# Designing a nanobody against a helical face of a Rhodospirillales ferredoxin

The nanobody covers a mostly helical surface of its target, a ferredoxin from Rhodospirillales. One side of this surface is largely hydrophobic, with methionine, tryptophan and branched aliphatic side chains bordered by glutamines. The other side is polar and rich in glutamate and aspartate.

Target sequence: MPLSDCIDACELAHRACTESVIHGMQQGGSAAEWELVQLLLDCADINETAADFMLRSSRLHHLTCQVAAEVSDKCASACEKLAKEDVRLKECAEACRRAATACRKTIKN

Starting nanobody: DVQLVESGGGLVQAGGSLRLSCAASGFISDDDFSYWGRQAPGKGREWVSGIAQQNDNTAYASSVKGRFTISRDNAKNTLYLQMNNLKPEDTALYYCARLVLYQNGGYIRIITHWGQGTQVTVSS

Computed backbone of the complex, before any changes:
């Protein structure tokens, strides 16, 4: 898998997590639950960092991808559990799963 | 750059009322969001209520809806939480928070600022 695909997946996950935090602050409900908001913030941050390491060809990008994969899976699980009929949380979960998969493939290579 | 100071906490009997204030320093933009959270002893943090700077749209946790009212005074740069019909379960450290959005390259960053909190204790 090209690094550019993994970078794109991480950037999409960052945006989805950030938009989900904003969504929760505006609407309340499941998206405003503290534990989810904390995971969304962590997930947004680590995916941005992982993308930046890959963009710079950092020798350490495998480490940030490992963290991003684990955090993205936890975030996706939390979004799936709380989404119910919330389309934004469902889309966020999908973006996070895609980023986790891409990061794991990058670690193997 | 941003400092948040809560006040108005104290000891109150069940059924009573308190009004919390959160004075903010620094610049506040239309892209910011403010909220109240609380943390009871031995428990995790709970989101209580939020208000969007741009349109005054409000939201409440189900545990406080109908009893608590969030509001703000832009001239005083102050956020309020009116708490009515208080219950022992409302005993917690109440803190205000502000989410500041800014763009950094292709990313939107969220910075959260928190106050130190004000204690609310509801006796039965």
């Amino acid at each position: 898998m090209p690094l550019s695909d993994c970078i794109d997946a991480c950037e999409l996950a960052h945006r989805a997590c950030t938009e989900s935090v904003i969504h929760g602050m505006q609407q309340g409900g499941s998206a405003a639950e503290w534990e989810l908001v904390q995971l969304l913030l962590d997930c947004a941050d680590i995916n941005e960092t992982a993308a930046d390491f890959m963009l710079r060809s950092s020798r350490l990008h495998h480490l940030t991808c490992q963290v991003a994969a684990e955090v993205s899976d936890k975030c996706a699980s939390a979004c799936e559990k709380l989404a119910k009929e919330d389309v934004r949380l469902k889309e966020c979960a999908e973006a996070c799963r895609r980023a986790a998969t891409a990061c794991r493939k990058t670690i193997k290579n | 750059d941003v400092q948040l100071v809560e006040s108005g906490g104290g000891l109150v009997q069940a059924g009573g009322s308190l009004r919390l204030s959160c004075a903010a320093s620094g610049f506040i933009s239309d892209d910011d969001f403010s909220y109240w959270g609380r943390q009871a002893p031995g428990k995790g943090r709970e989101w209580v209520s939020g208000i969007a700077q741009q349109n005054d749209n409000t939201a409440y946790a189900s545990s406080v809806k109908g009893r608590f009212t969030i509001s703000r005074d832009n001239a005083k740069n102050t956020l309020y939480l009116q708490m009515n019909n208080l219950k022992p379960e409302d005993t917690a450290l109440y803190y205000c928070a502000r989410l500041v959005l800014y763009q950094n390259g292709g990313y939107i960053r969220i910075i959260t600022h928190w106050g130190q909190g004000t204690q609310v204790t509801v006796s039965s």

Numbering is sequential along each chain and follows no antibody scheme. All structures and changes in binding described here are computed, with nothing measured at the bench.

At the start, CDR1 of the binder lies over target I22, M25 and Q26, while framework residues meet target M25, A32 and W34. CDR3 stretches from the hydrophobic patch to target E11 and E48. Each mutant is compared with the parent sequence, meaning the best design up to that point.

## 1. T112→F

With T112→F in CDR3, predicted affinity rises, and the mutant becomes the parent sequence. Threonine only grazes target L41, whereas phenylalanine rests against V21, M25, W34 and L41. The ring probably helps by covering hydrophobic surface that a short polar side chain leaves open. Elsewhere, binder W47 gains a hydrogen bond to the target M25 backbone, and binder Y107 gains one to target D52.

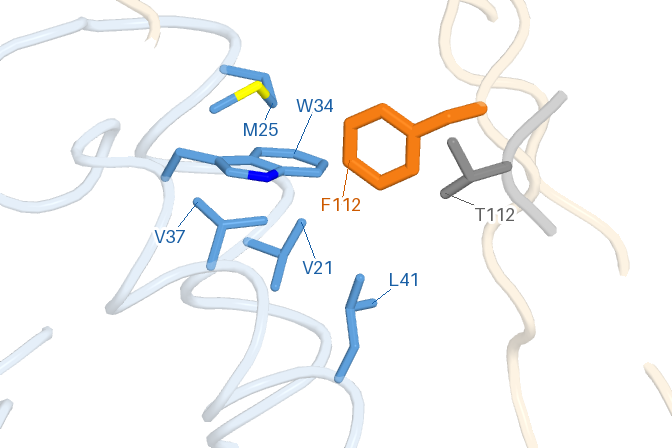
T112→F, with the old side chain in gray, the new one in orange, and target V21, M25, W34, V37 and L41 in blue. The close-ups each come from a single predicted structure, whose polar contacts are dashed; the discussion ignores those that don't recur across predictions.

## 2. Y35→A

The CDR1 mutation Y35→A is disfavored by the calculation and is dropped. Tyrosine lies against target M25, but alanine makes no lasting contact. Binder W47 also loses its hold on M25, and binder F112 leaves target V21, which suggests that the tyrosine supports its neighbours.

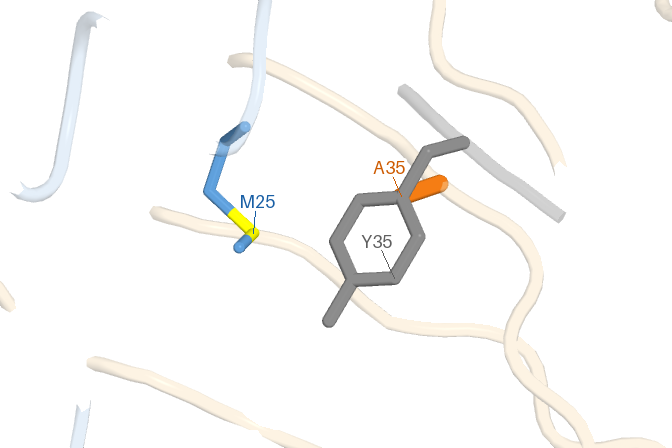
Y35→A beside target M25.

## 3. F33→Y

F33→Y, in CDR1, leaves predicted affinity about the same, so the parent sequence stays. Phenylalanine touches target I22 and Q26. Tyrosine exchanges I22 for M25 and adds a hydrogen bond to the Q26 backbone, a trade that appears to be even.

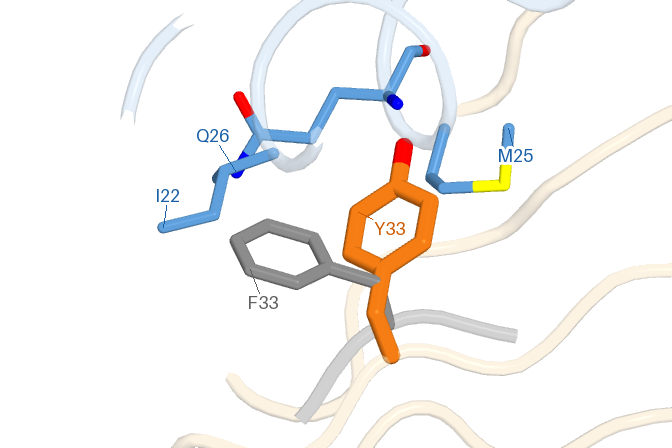
F33→Y with target I22, M25 and Q26.

## 4. Y35→H

The Y35→H mutant is expected to be a weaker binder and is not kept. Histidine still meets target M25 and also reaches W34, but the nanobody shifts. In its framework, W47 slides from target M25 toward G29, S30 and A31, and R45 loses target W34. The smaller, more polar ring seems unable to maintain the earlier arrangement.

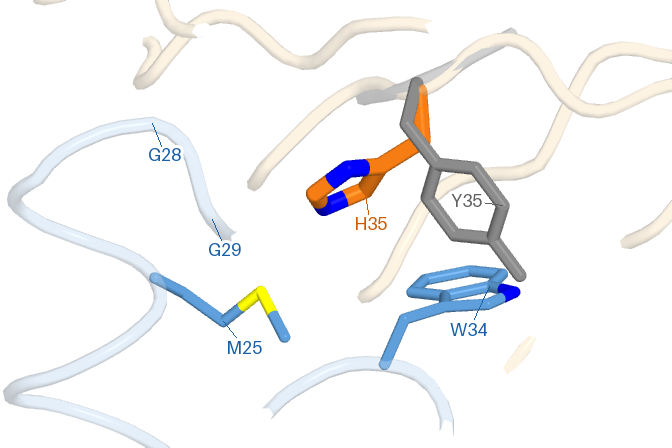
Y35→H near target M25, G28, G29 and W34, with the old binder superimposed on the new pose.

## 5. Y35→R + F112→R

Predicted affinity falls steeply with Y35→R + F112→R, and both mutations are discarded. The two original rings share target M25, and binder F112 also covers target V21, W34 and L41. The mutant cannot be placed reliably, so its contacts are unknown. Burying two charges in a hydrophobic patch is probably costly, though their separate effects are untested.

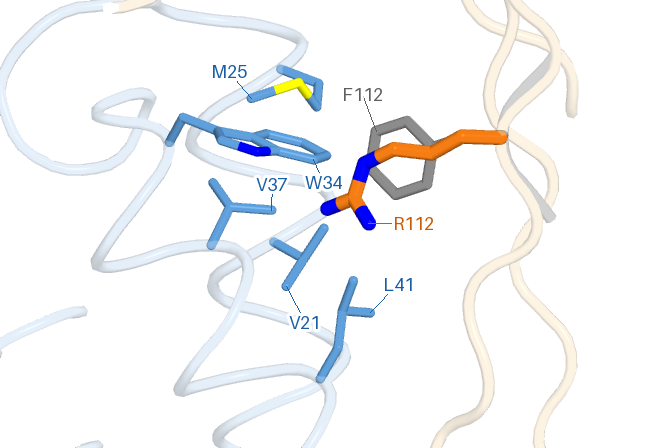
F112→R among target V21, M25, W34, V37 and L41, with the mutant superimposed on the earlier pose.

## 6. Y102→D

The CDR3 mutant Y102→D scores about level with the parent sequence, which is retained. Neither side chain keeps in contact with the target, which may be why the new charge is tolerated.

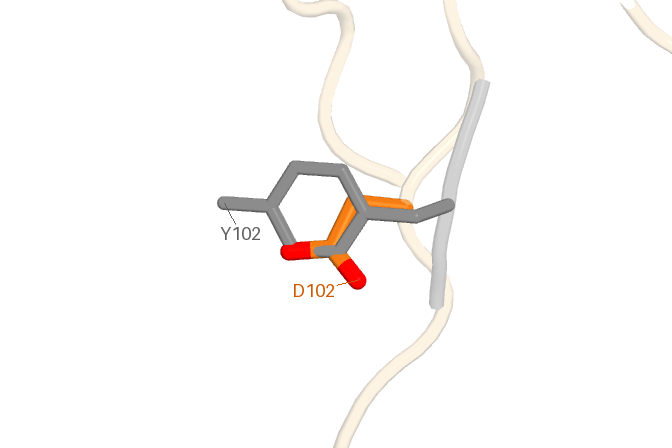
Y102→D, with no target residue near enough to be drawn.

## 7. F33→S

F33→S makes little difference to predicted binding and is not adopted. Serine gives up the ring's packing against target I22 and Q26 but forms a hydrogen bond to Q26, and binder A52 settles against that glutamine. These gains may offset the lost ring.

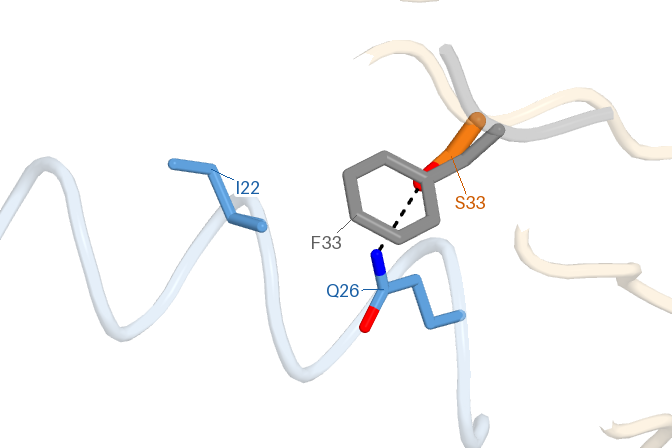
F33→S beside target I22 and Q26.

## 8. F33→I

The F33→I mutant is predicted to bind more tightly and becomes the parent sequence. Isoleucine touches target I22 and Q26, just as phenylalanine does, so the contacts do not explain the gain. Its compact, branched shape may simply fit better.

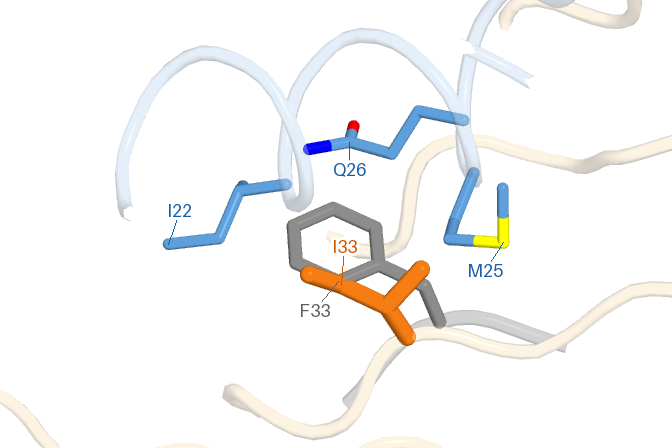
F33→I with target I22, M25 and Q26.

## 9. G106→R + Y107→R

The calculation favors G106→R + Y107→R, and both CDR3 mutations are carried forward. Glycine has no stable contact, whereas R106 forms a salt bridge with target D8, lies against E11, and hydrogen bonds to R15 through its own backbone. Binder Y107 rests on target E11, H14 and E48. Its replacement keeps the H14 contact and forms salt bridges with E11, E48 and D52. Binder I108 also gains contacts with target R15 and I22.

Long, positive side chains complement this acidic surface, which is the likely reason for the gain. The credit belongs to the pair, since the two change together.

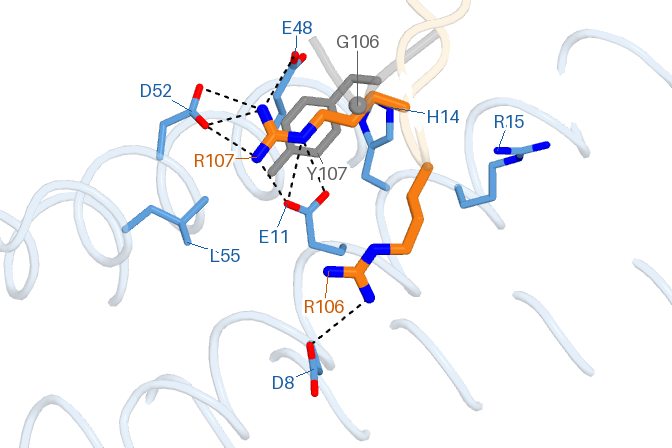
G106→R + Y107→R facing target D8, E11, H14, R15, E48 and D52.

## 10. G105→W

G105→W, in CDR3, scores below the parent sequence and is set aside. Glycine brushes target R15, and tryptophan finds no steady partner despite its size. Binder R106 moves its salt bridge from target D8 to E11, and binder I108 loses target I22. The loop may need glycine's flexibility or small size here.

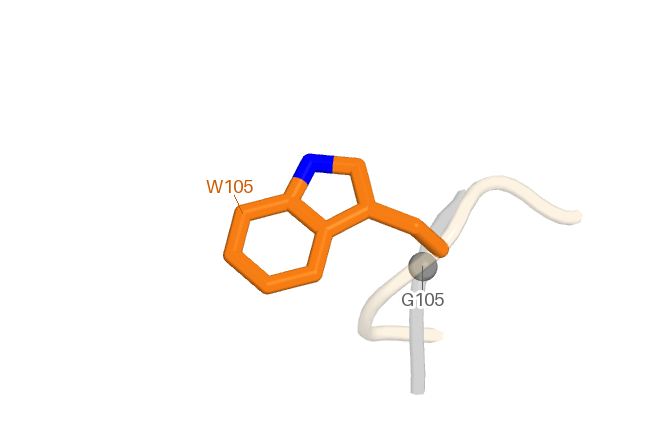
G105→W, with no target residue within drawing range.

## 11. A52→N

Predicted affinity is essentially unchanged by A52→N in CDR2, so alanine stays. Both side chains only skim target Q26, and the added amide forms no lasting hydrogen bond with it.

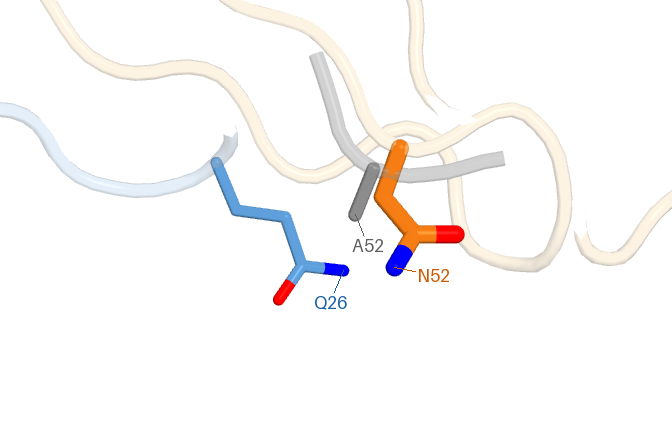
A52→N beside target Q26.

## 12. R107→N + I108→T

The CDR3 mutant R107→N + I108→T is predicted to bind more weakly and is dropped. Asparagine still touches target H14 and E48 but loses the salt bridges to E11, E48 and D52. Threonine keeps the backbone hydrogen bond to target H14 while exchanging R15 and I22 for T18. Binder R106 also switches from target D8 to E11. Lost charge pairing is a plausible cause, but either mutation could contribute.

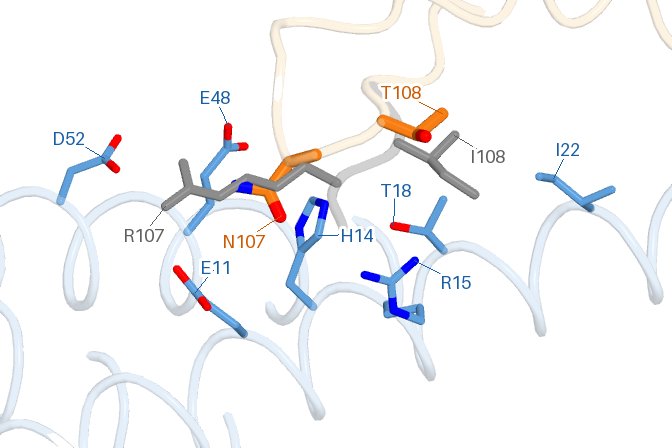
R107→N + I108→T with target E11, H14, R15, T18, I22, E48 and D52.

## 13. I108→M

With I108→M, predicted affinity falls, so isoleucine remains. Methionine preserves the backbone hydrogen bond to target H14 and the contact with R15, but lies along T18 and E19 in place of I22. Binder R107 also loses its contact with target H14. The branched isoleucine may seat this stretch of loop better than a flexible chain does.

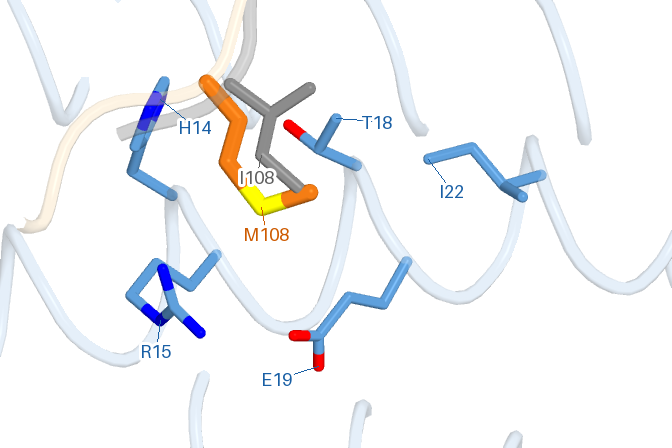
I108→M among target H14, R15, T18, E19 and I22.

## 14. R106→Y + I108→Y

R106→Y + I108→Y is disfavored by the calculation, and the parent sequence stands. Y106 rests on target R15, without arginine's salt bridge to D8 or its backbone hydrogen bond. Y108 keeps isoleucine's partners and adds target T18 and E19, with a hydrogen bond to the latter, while binder R107 loses target H14. The extra contacts apparently fail to make up for the losses.

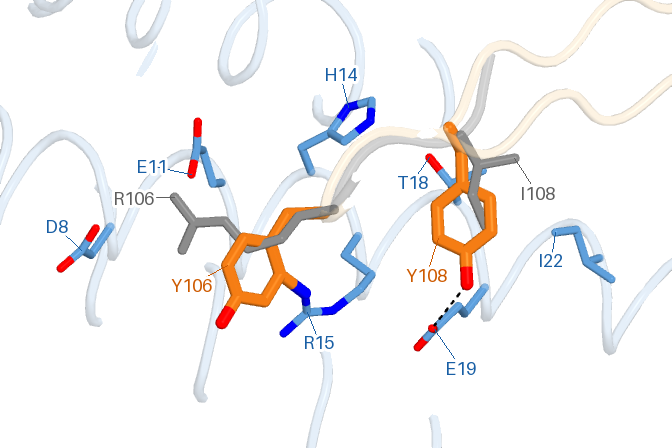
R106→Y + I108→Y with target D8, E11, H14, R15, T18, E19 and I22.

## 15. I110→Q

The CDR3 mutant I110→Q is expected to be a far weaker binder and is discarded. Isoleucine sits among target T18, V21, I22 and L41. With glutamine, no dependable binding arrangement emerges. A likely reason is that an amide needs hydrogen bond partners, which this mostly nonpolar site supplies poorly.

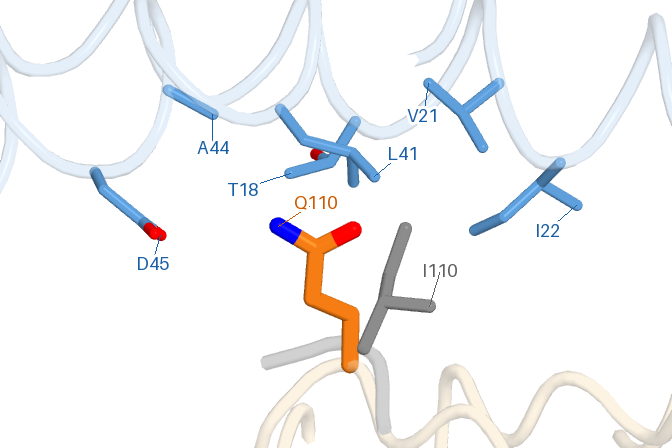
I110→Q near target T18, V21, I22 and L41, with the mutant superimposed on the earlier pose.

## 16. L99→Q + R106→S

L99→Q + R106→S, both in CDR3, scores below the parent sequence and is not kept. Glutamine touches target M25 as leucine does, but brings a polar group to a hydrophobic partner. Serine retains the backbone hydrogen bond to target R15 and loses the D8 salt bridge and E11 contact. Either change could explain the decline, which comes even though binder F112 gains target V37.

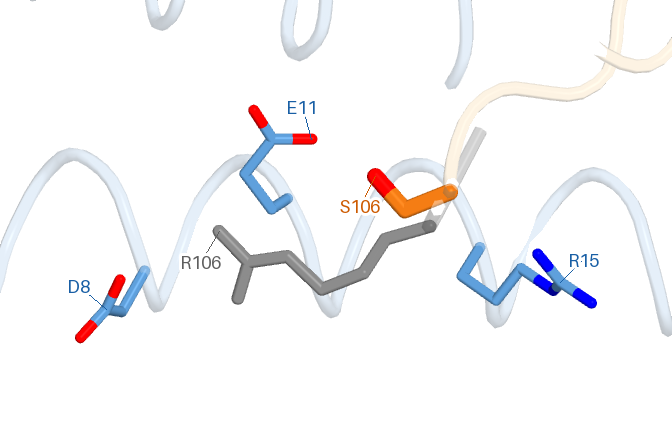
R106→S with target D8, E11 and R15.

## 17. I33→Y

I33→Y is predicted to weaken binding, and isoleucine is retained. In the current parent sequence, I33 touches target I22, M25 and Q26. Tyrosine loses I22 but forms hydrogen bonds to the backbones of M25 and Q26. The result agrees with the earlier comparisons, in which tyrosine matches phenylalanine and isoleucine surpasses it. Aliphatic fit may matter more here than added hydrogen bonds.

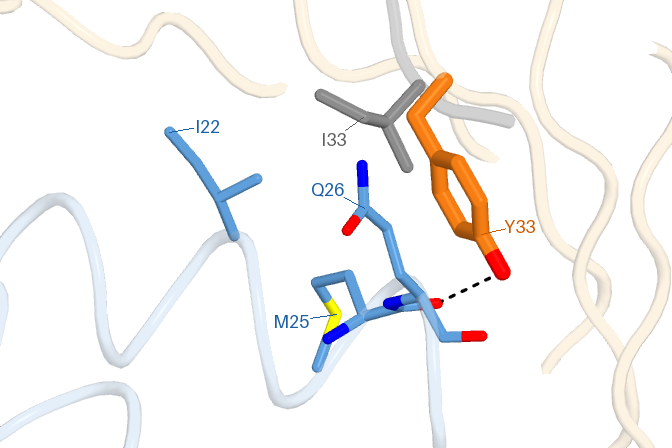
I33→Y with target I22, M25 and Q26.

## The final design and what the target wants

The best design carries F33→I + G106→R + Y107→R + F112 in place of the original threonine. It is predicted to bind far more tightly than the starting nanobody, and its interface is modelled with confidence.

Final nanobody: DVQLVESGGGLVQAGGSLRLSCAASGFISDDDISYWGRQAPGKGREWVSGIAQQNDNTAYASSVKGRFTISRDNAKNTLYLQMNNLKPEDTALYYCARLVLYQNGRRIRIIFHWGQGTQVTVSS

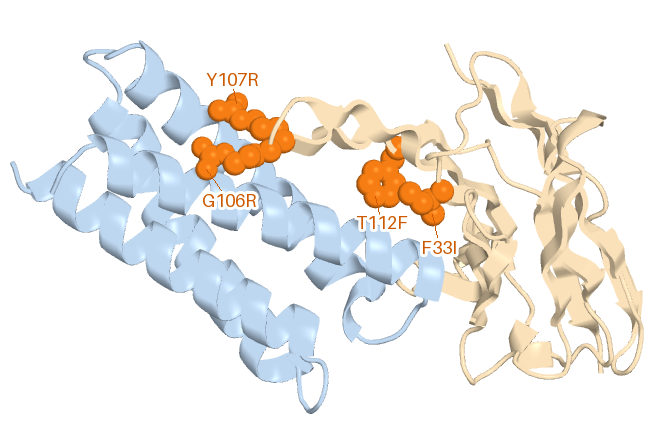
The final complex, with the target in pale blue, the binder in pale orange, and side chains that differ from the start as orange spheres.

The predictions favor a binder that covers the hydrophobic patch around target V21, I22, M25, W34 and L41 with nonpolar and aromatic side chains. The main binder positions are isoleucine at 110, phenylalanine at 112 and tyrosine at 35, with framework W47 alongside. At 33, isoleucine is preferred to phenylalanine, tyrosine or serine.

Over target D8, E11, E48 and D52, the predictions favor arginines at binder positions 106 and 107, flanked by glycine at 105 and isoleucine at 108. Binder positions 52 and 102 make little or no contact and tolerate the mutations tried.

The calculations argue against putting charged or amide side chains into the hydrophobic patch, shrinking binder Y35, adding bulk at 105, or giving up the arginines. Extra contacts or hydrogen bonds alone are no assurance of higher predicted affinity.